# Side-chain choices for a minibinder against an AIG2-like protein

The target is a gamma-glutamylcyclotransferase AIG2-like domain-containing protein, and the sequence used here may represent a single domain of it.

Target sequence: MKEFMNPKADHVFIATYGSLRRNMQNFRVNANGGGEFVGMGKTDDKYNLYRYSGCYFPSVSLKHSSNDKQVVVDVFEAPVDGMEGAYDMLEGYPSFYNRTQIPVTLEDGRSVMAWIYHIDTEQSELIESGDWCEHNVEDYYKSL

The binder is a helical miniprotein of 69 residues.

Starting design: QYLSKEDVKELLKEFSKEELEELLEAFQNFNSSKVMKIINEKGLPPEYFFYISNFYYQYPDEFQEIVDQ

The site on the target combines helices and loops. A helical stretch from Glu84 to Glu91 runs into a loop from Gly92 to Tyr97. Nearby lie a loop from Tyr52 to Phe57, a segment from Gln25 to Asn32, and the end of the chain around Lys142.

All structures and binding outcomes described here come from computation, not from experiment. Each candidate makes one mutation in the current lead, the best binder so far, and is compared with it. The starting design is the first lead.

## The binder's N-terminus and helix 2

The first candidate carries Gln1Lys. The original glutamine, at the tip of the binder, only grazes target Ser53, Gly54 and Cys55. Predicted affinity is essentially unchanged, and the lead keeps Gln1. The lysine finds no lasting partner on the target, which suggests that a marginal contact has been given up at little cost.

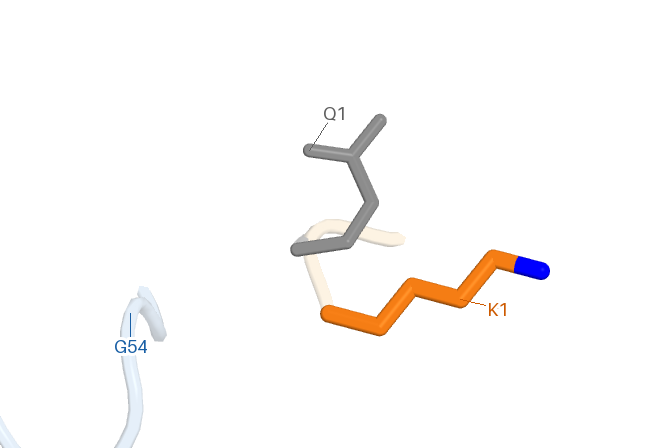
Gln1Lys near target Gly54, with the old side chain in gray, the new one in orange and the target in blue. Here and below, any dashes link polar atoms that lie close in one sampled model; some don't hold up in repeat predictions, and the text doesn't count them.

Phe27Tyr adds a hydroxyl to a ring in binder helix 2 that rests against target Met89. Computed binding stays about level, so the mutation is not carried forward. Tyrosine meets Met89 as well. The flexible, sulfur-containing side chain of methionine generally pairs well with aromatic rings, and either ring seems to serve here.

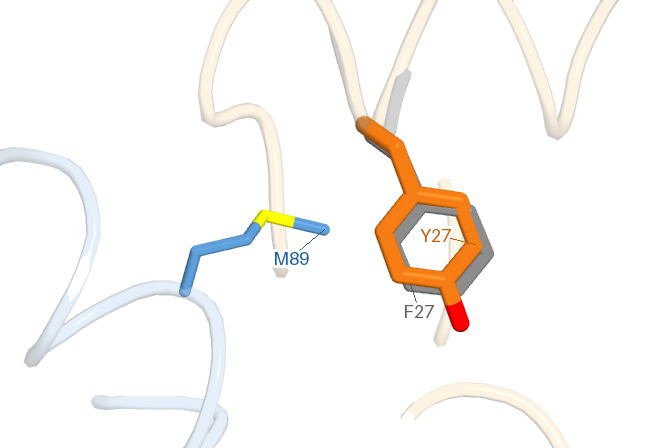
Phe27Tyr beside target Met89.

At the same position, Phe27Asn replaces the ring touching target Met89 with a small polar amide. This candidate is predicted to bind more weakly, and Phe27 stays. The variant cannot be placed reliably on the target, so its contacts are unknown. A reasonable inference is that asparagine is too short and polar to cover the methionine.

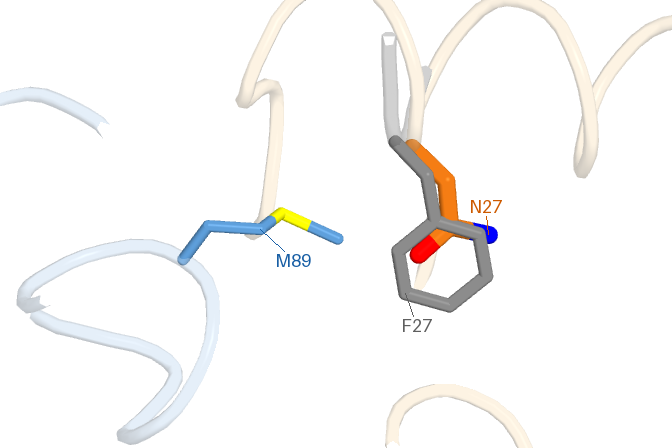
Phe27Asn, shown with target Met89.

## Helices 1 and 4 and the loop after helix 2

Lys5Arg exchanges one positive side chain for another in binder helix 1, where the lysine lies against target Leu144. The modelled interaction is about as strong as before, and the lead is unchanged. Arginine makes no consistent target contact, while binder Tyr2 gains contact with target Lys142 and a hydrogen bond to its backbone. The loss and the gain may offset each other.

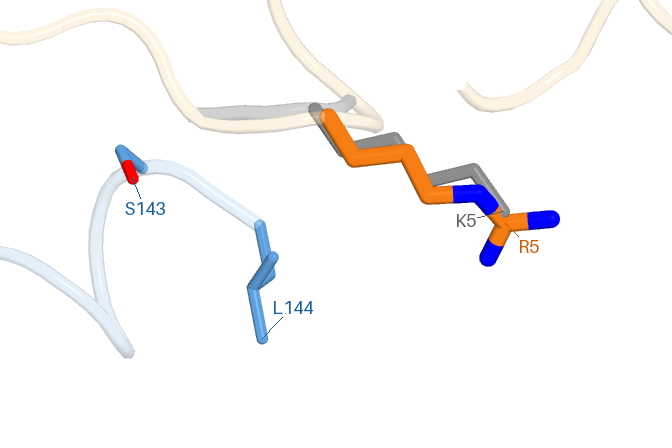
Lys5Arg near target Ser143 and Leu144.

Near the start of binder helix 4, Glu47 touches target Tyr52 and Cys55. With Glu47Pro, predicted affinity falls, and the candidate is set aside. There is no dependable model of its contacts. Proline restricts the backbone and lacks an amide hydrogen, and here it follows binder Pro45 and Pro46, so altered local geometry may matter more than the missing glutamate.

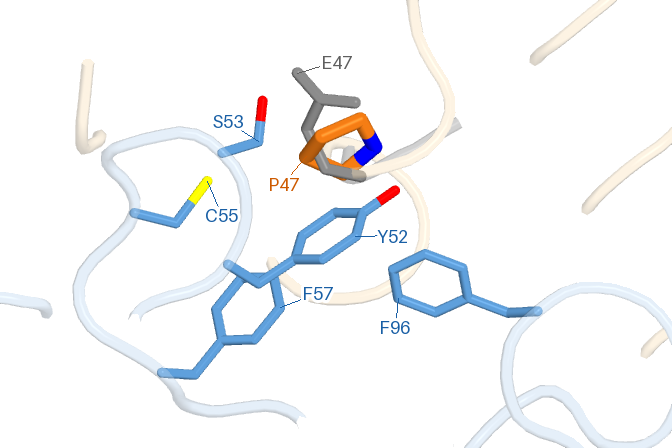
Glu47Pro among target Tyr52, Ser53, Cys55, Phe57 and Phe96.

Phe30Gly removes the side chain from a binder loop residue that covers target Gly85, Ala86 and Met89. Computed binding goes down, so the lead retains Phe30. The variant's position on the target is uncertain. Small residues such as glycine and alanine leave room for a ring to lie close to a helix, and the mutation probably forfeits that fit while loosening the binder's loop.

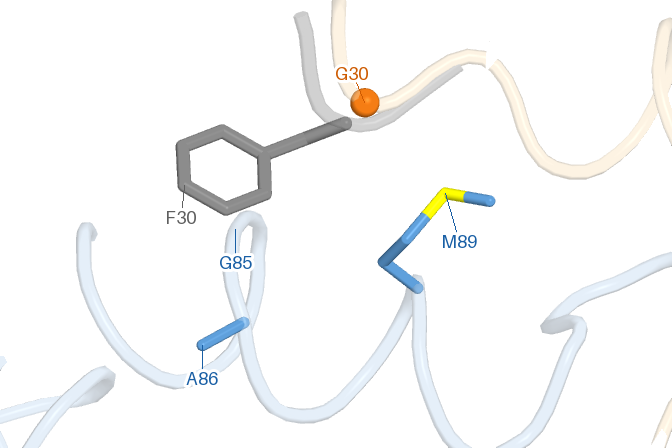
Phe30Gly opposite target Gly85, Ala86 and Met89.

The next candidate, Gln58Asn, shortens an amide side chain in binder helix 4 that only brushes target Gln25 and Asn26. Predicted binding hardly moves, and Gln58 is kept. The asparagine forms a hydrogen bond with target Asn26. Elsewhere, binder Tyr2 touches target Ser143 and bonds to its backbone, and binder Phe50 reaches target Ser19. Exposed hydrogen bonds often add little because they replace bonds to water, which may be the case here.

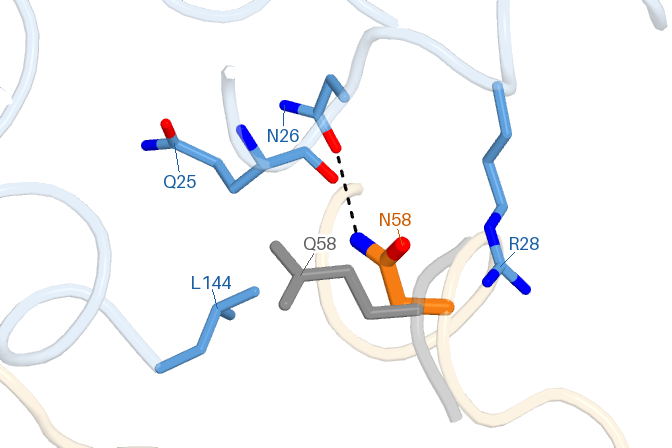
Gln58Asn with target Gln25, Asn26, Arg28 and Leu144.

## Around target Met89 and Asn26

Ser32, in binder helix 3, sits against target Met89 and Gly92 and forms a hydrogen bond with the backbone of target Tyr93. Ser32Tyr puts a large aromatic side chain there. The modelled interaction gets much weaker, and the serine stays. No trustworthy arrangement of the complex emerges. Both residues carry a hydroxyl, but tyrosine holds it much farther from the backbone, so it probably loses the bond and crowds a place where the chains approach closely.

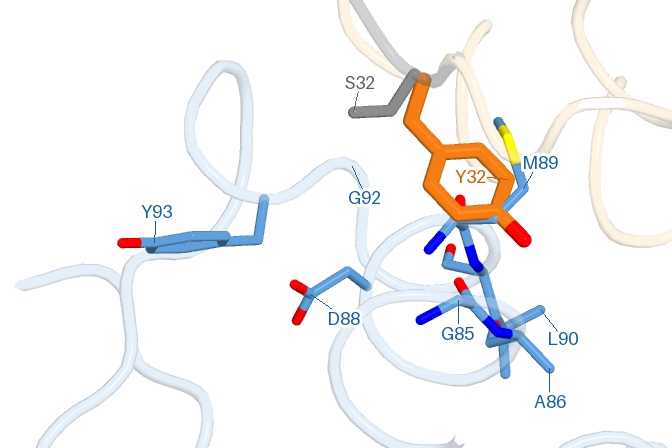
Ser32Tyr superimposed on the earlier design's pose, with target residues including Asp88, Met89, Gly92 and Tyr93.

Phe30Asn puts an amide in place of the binder ring that lies over target Gly85, Ala86 and Met89. Predicted binding is weaker, and the lead stands. As with glycine, the complex is too uncertain for contacts to be read. Both replacements are common in loops, but neither offers a broad nonpolar face, which is likely what this position needs.

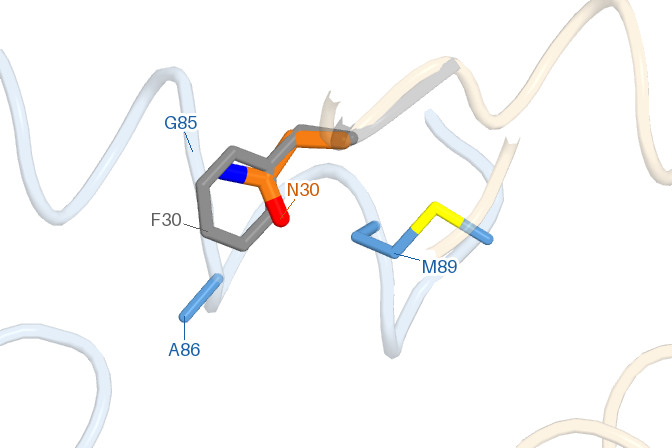
Phe30Asn facing target Gly85, Ala86 and Met89.

In binder helix 4, Asn54Leu replaces a hydrogen-bond partner of target Asn26 with a nonpolar residue of similar size. Computed binding holds roughly steady, and Asn54 remains. Leucine gives up the bond and leans on target Gln25. Binder Ser33 gains a hydrogen bond to target Ser95, while binder Phe49 and Phe50 pick up target Phe96 and Ser19, respectively. Either the original bond contributes little or these contacts compensate for it.

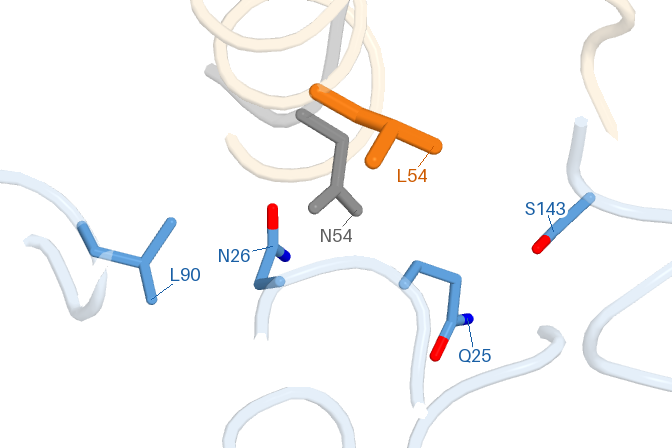
Asn54Leu with target Gln25, Asn26, Leu90 and Ser143.

Phe27Asp introduces a short, negatively charged side chain where the binder's ring meets target Met89. Predicted affinity falls sharply, and the mutation is dropped. The modelling yields no reliable placement. A carboxylate is costly to pull out of water, and methionine offers no opposite charge in return, which could explain why aspartate fares worse than neutral asparagine.

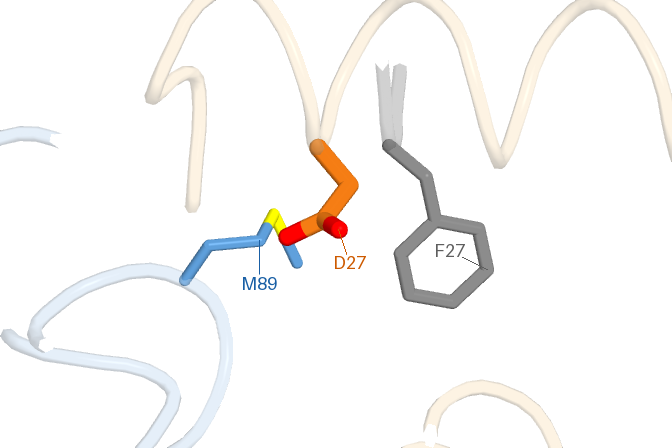
Phe27Asp overlaid on the earlier design's pose, next to target Met89.

## Facing target Tyr56 and Phe57

Phe50Lys replaces a ring in binder helix 4, in contact with target Phe57, with a long, positively charged side chain. The candidate is predicted to bind much more tightly and becomes the current lead. Lys50 still touches target Phe57, adds Phe96 and forms a salt bridge with Glu91. Binder Glu47, Ser53 and Tyr57 gain contacts with target Phe96, Leu90 and Ala86, respectively, although binder Val35 loses target Met89.

Lysine probably suits this spot because its carbon chain can lie along aromatic rings while its tip reaches an acid. When judging a hydrophobic contact, it is worth checking for charged groups just beyond it.

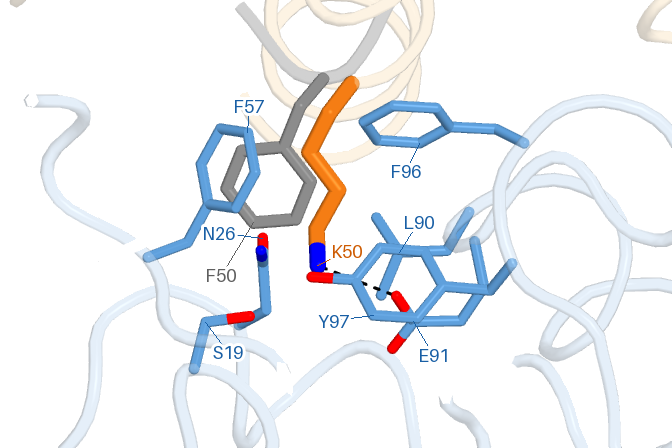
Phe50Lys among target residues including Phe57, Glu91, Phe96 and Tyr97.

Lys50Trp swaps that lysine, with its contacts to target Phe57, Phe96 and Glu91, for the largest aromatic side chain. Computed binding goes down steeply, so Lys50 is retained. Tryptophan touches target Gln25 and Phe57 but cannot form the salt bridge. The contacts just gained by binder Glu47, Ser53 and Tyr57 disappear, and binder Val35 returns to target Met89. This reversal suggests that charge and a slender shape matter more here than aromatic area.

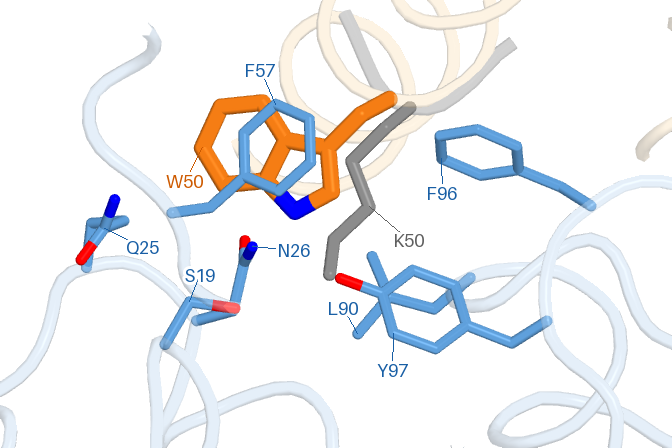
Lys50Trp with target residues including Gln25, Phe57 and Phe96.

In the current lead, binder Tyr2 rests against target Tyr56 and Ser143. Tyr2His gives it a smaller, more polar ring. There is no appreciable change in predicted affinity, and Tyr2 stays. Histidine keeps the contact with target Tyr56 but not the one with Ser143, so the latter appears to matter little.

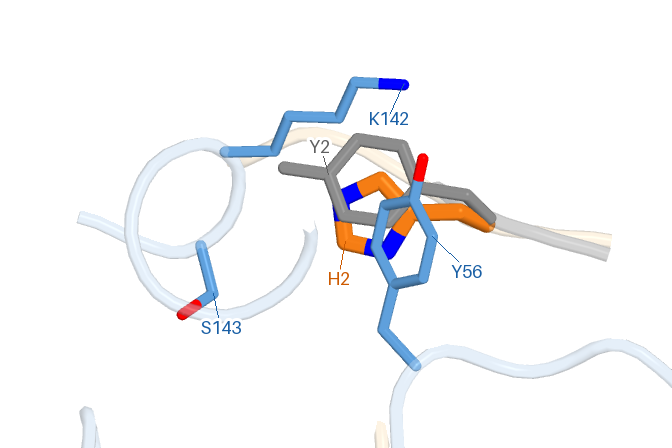
Tyr2His near target Tyr56, Lys142 and Ser143.

## The first turn of helix 4

Phe49Trp enlarges a binder ring that lies against target Met89 and Gly92. The modelled interaction gets weaker, and the candidate is not kept. Tryptophan preserves those contacts and adds a hydrogen bond to the backbone of Met89. However, binder Ser32 loses contact with target Met89, and binder Met36 with target Phe96. The bulkier ring may hold helix 3 away from the target, costing more than the new bond provides.

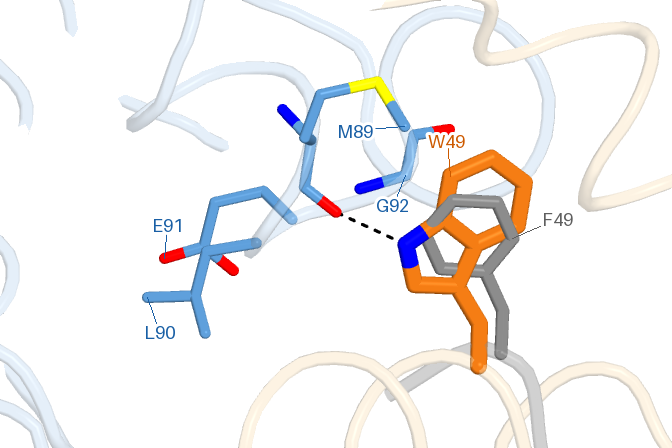
Phe49Trp beside target Met89, Leu90, Glu91 and Gly92.

Phe49Tyr adds a hydroxyl to the same binder ring over target Met89 and Gly92. Predicted affinity rises, making this candidate, with Lys50 and Tyr49, the current lead. Tyrosine keeps the original contacts, bonds to the backbone of target Met89 and also touches target Glu91. Binder Val35 regains contact with Met89. Since tryptophan also bonds to that backbone, tyrosine's likely advantage is that it does so without displacing its neighbors.

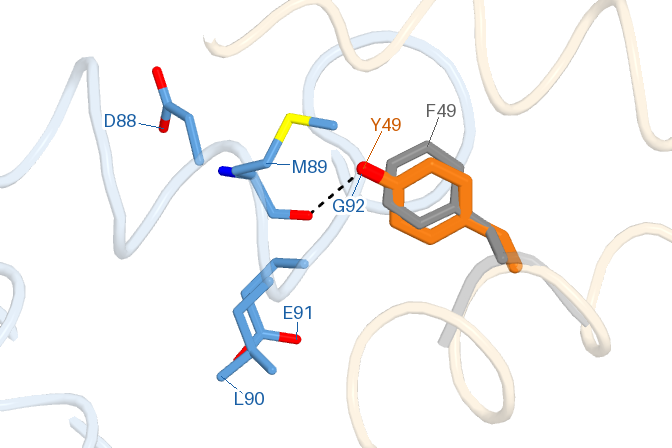
Phe49Tyr alongside target Asp88, Met89, Leu90, Glu91 and Gly92.

Glu47Gly removes a binder side chain that now touches target Tyr52, Cys55 and Phe96. Predicted binding is much the same, and the lead does not change. Glycine only skims target Tyr52, Phe57 and Phe96. Meanwhile, binder Tyr51 gains a hydrogen bond to the backbone of target Tyr56, and binder Tyr57 reaches target Asn32. The glutamate seems dispensable, supporting the idea that proline's penalty comes from its effect on the backbone.

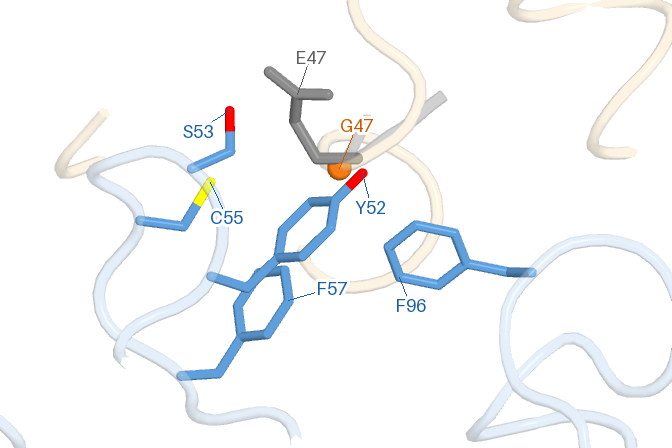
Glu47Gly with target Tyr52, Ser53, Cys55, Phe57 and Phe96.

Glu47Tyr places an aromatic ring at the same binder position, where glutamate meets target Tyr52, Cys55 and Phe96. Computed binding goes up, and the mutation joins the lead. Of those contacts, Tyr47 keeps only Cys55, and binder Pro46 loses target Phe96. Binder Gln1 shifts its backbone-to-backbone hydrogen bond from target Ser53 to Gly54, and gains other hydrogen bonds to the side chain and backbone of target Ser53. The tyrosine's own contacts do not explain the result, though it may help indirectly by settling the binder's N-terminus against this loop.

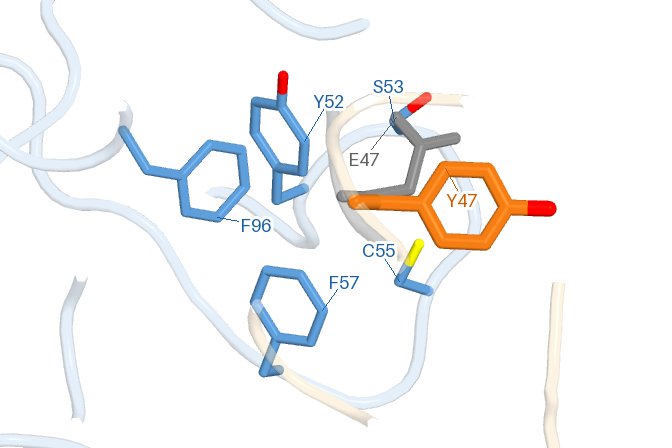
Glu47Tyr among target Tyr52, Ser53, Cys55, Phe57 and Phe96.

## The whole interface

The best design overall combines Glu47Tyr, Phe49Tyr and Phe50Lys. It is predicted to bind much more tightly than the starting design, and its interface is modelled with confidence.

Final design: QYLSKEDVKELLKEFSKEELEELLEAFQNFNSSKVMKIINEKGLPPYYYKYISNFYYQYPDEFQEIVDQ

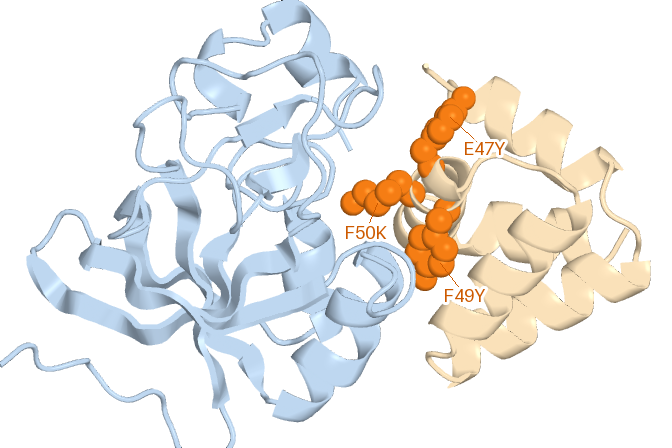
The final complex, with the target in pale blue, the binder in pale orange and the side chains that differ from the start as orange spheres.

The predictions favor a binder that surrounds target Met89 with nonpolar side chains. Binder position 27 does best with a ring, either phenylalanine or tyrosine, and position 30 with phenylalanine. Binder Val35 and Tyr57 also touch this methionine, though neither is varied here. At binder position 32, a small serine that can bond to the target backbone is strongly preferred to tyrosine.

Along binder helix 4, the largest predicted gain comes from lysine at position 50, within reach of target Glu91. Position 49 favors tyrosine, a moderately sized ring that can donate a hydrogen bond to the backbone of target Met89. Position 47 also favors tyrosine, for less certain reasons. Binder positions 1, 2, 5, 54 and 58 each tolerate the one substitution tried, without a clear benefit.

The predictions argue against short polar or acidic residues at binder position 27, glycine or asparagine at 30, bulk at 32, proline at 47, and tryptophan at 49 or 50. They favor keeping the cover over target Met89 intact and adding polar interactions where the new side chain fits without crowding it.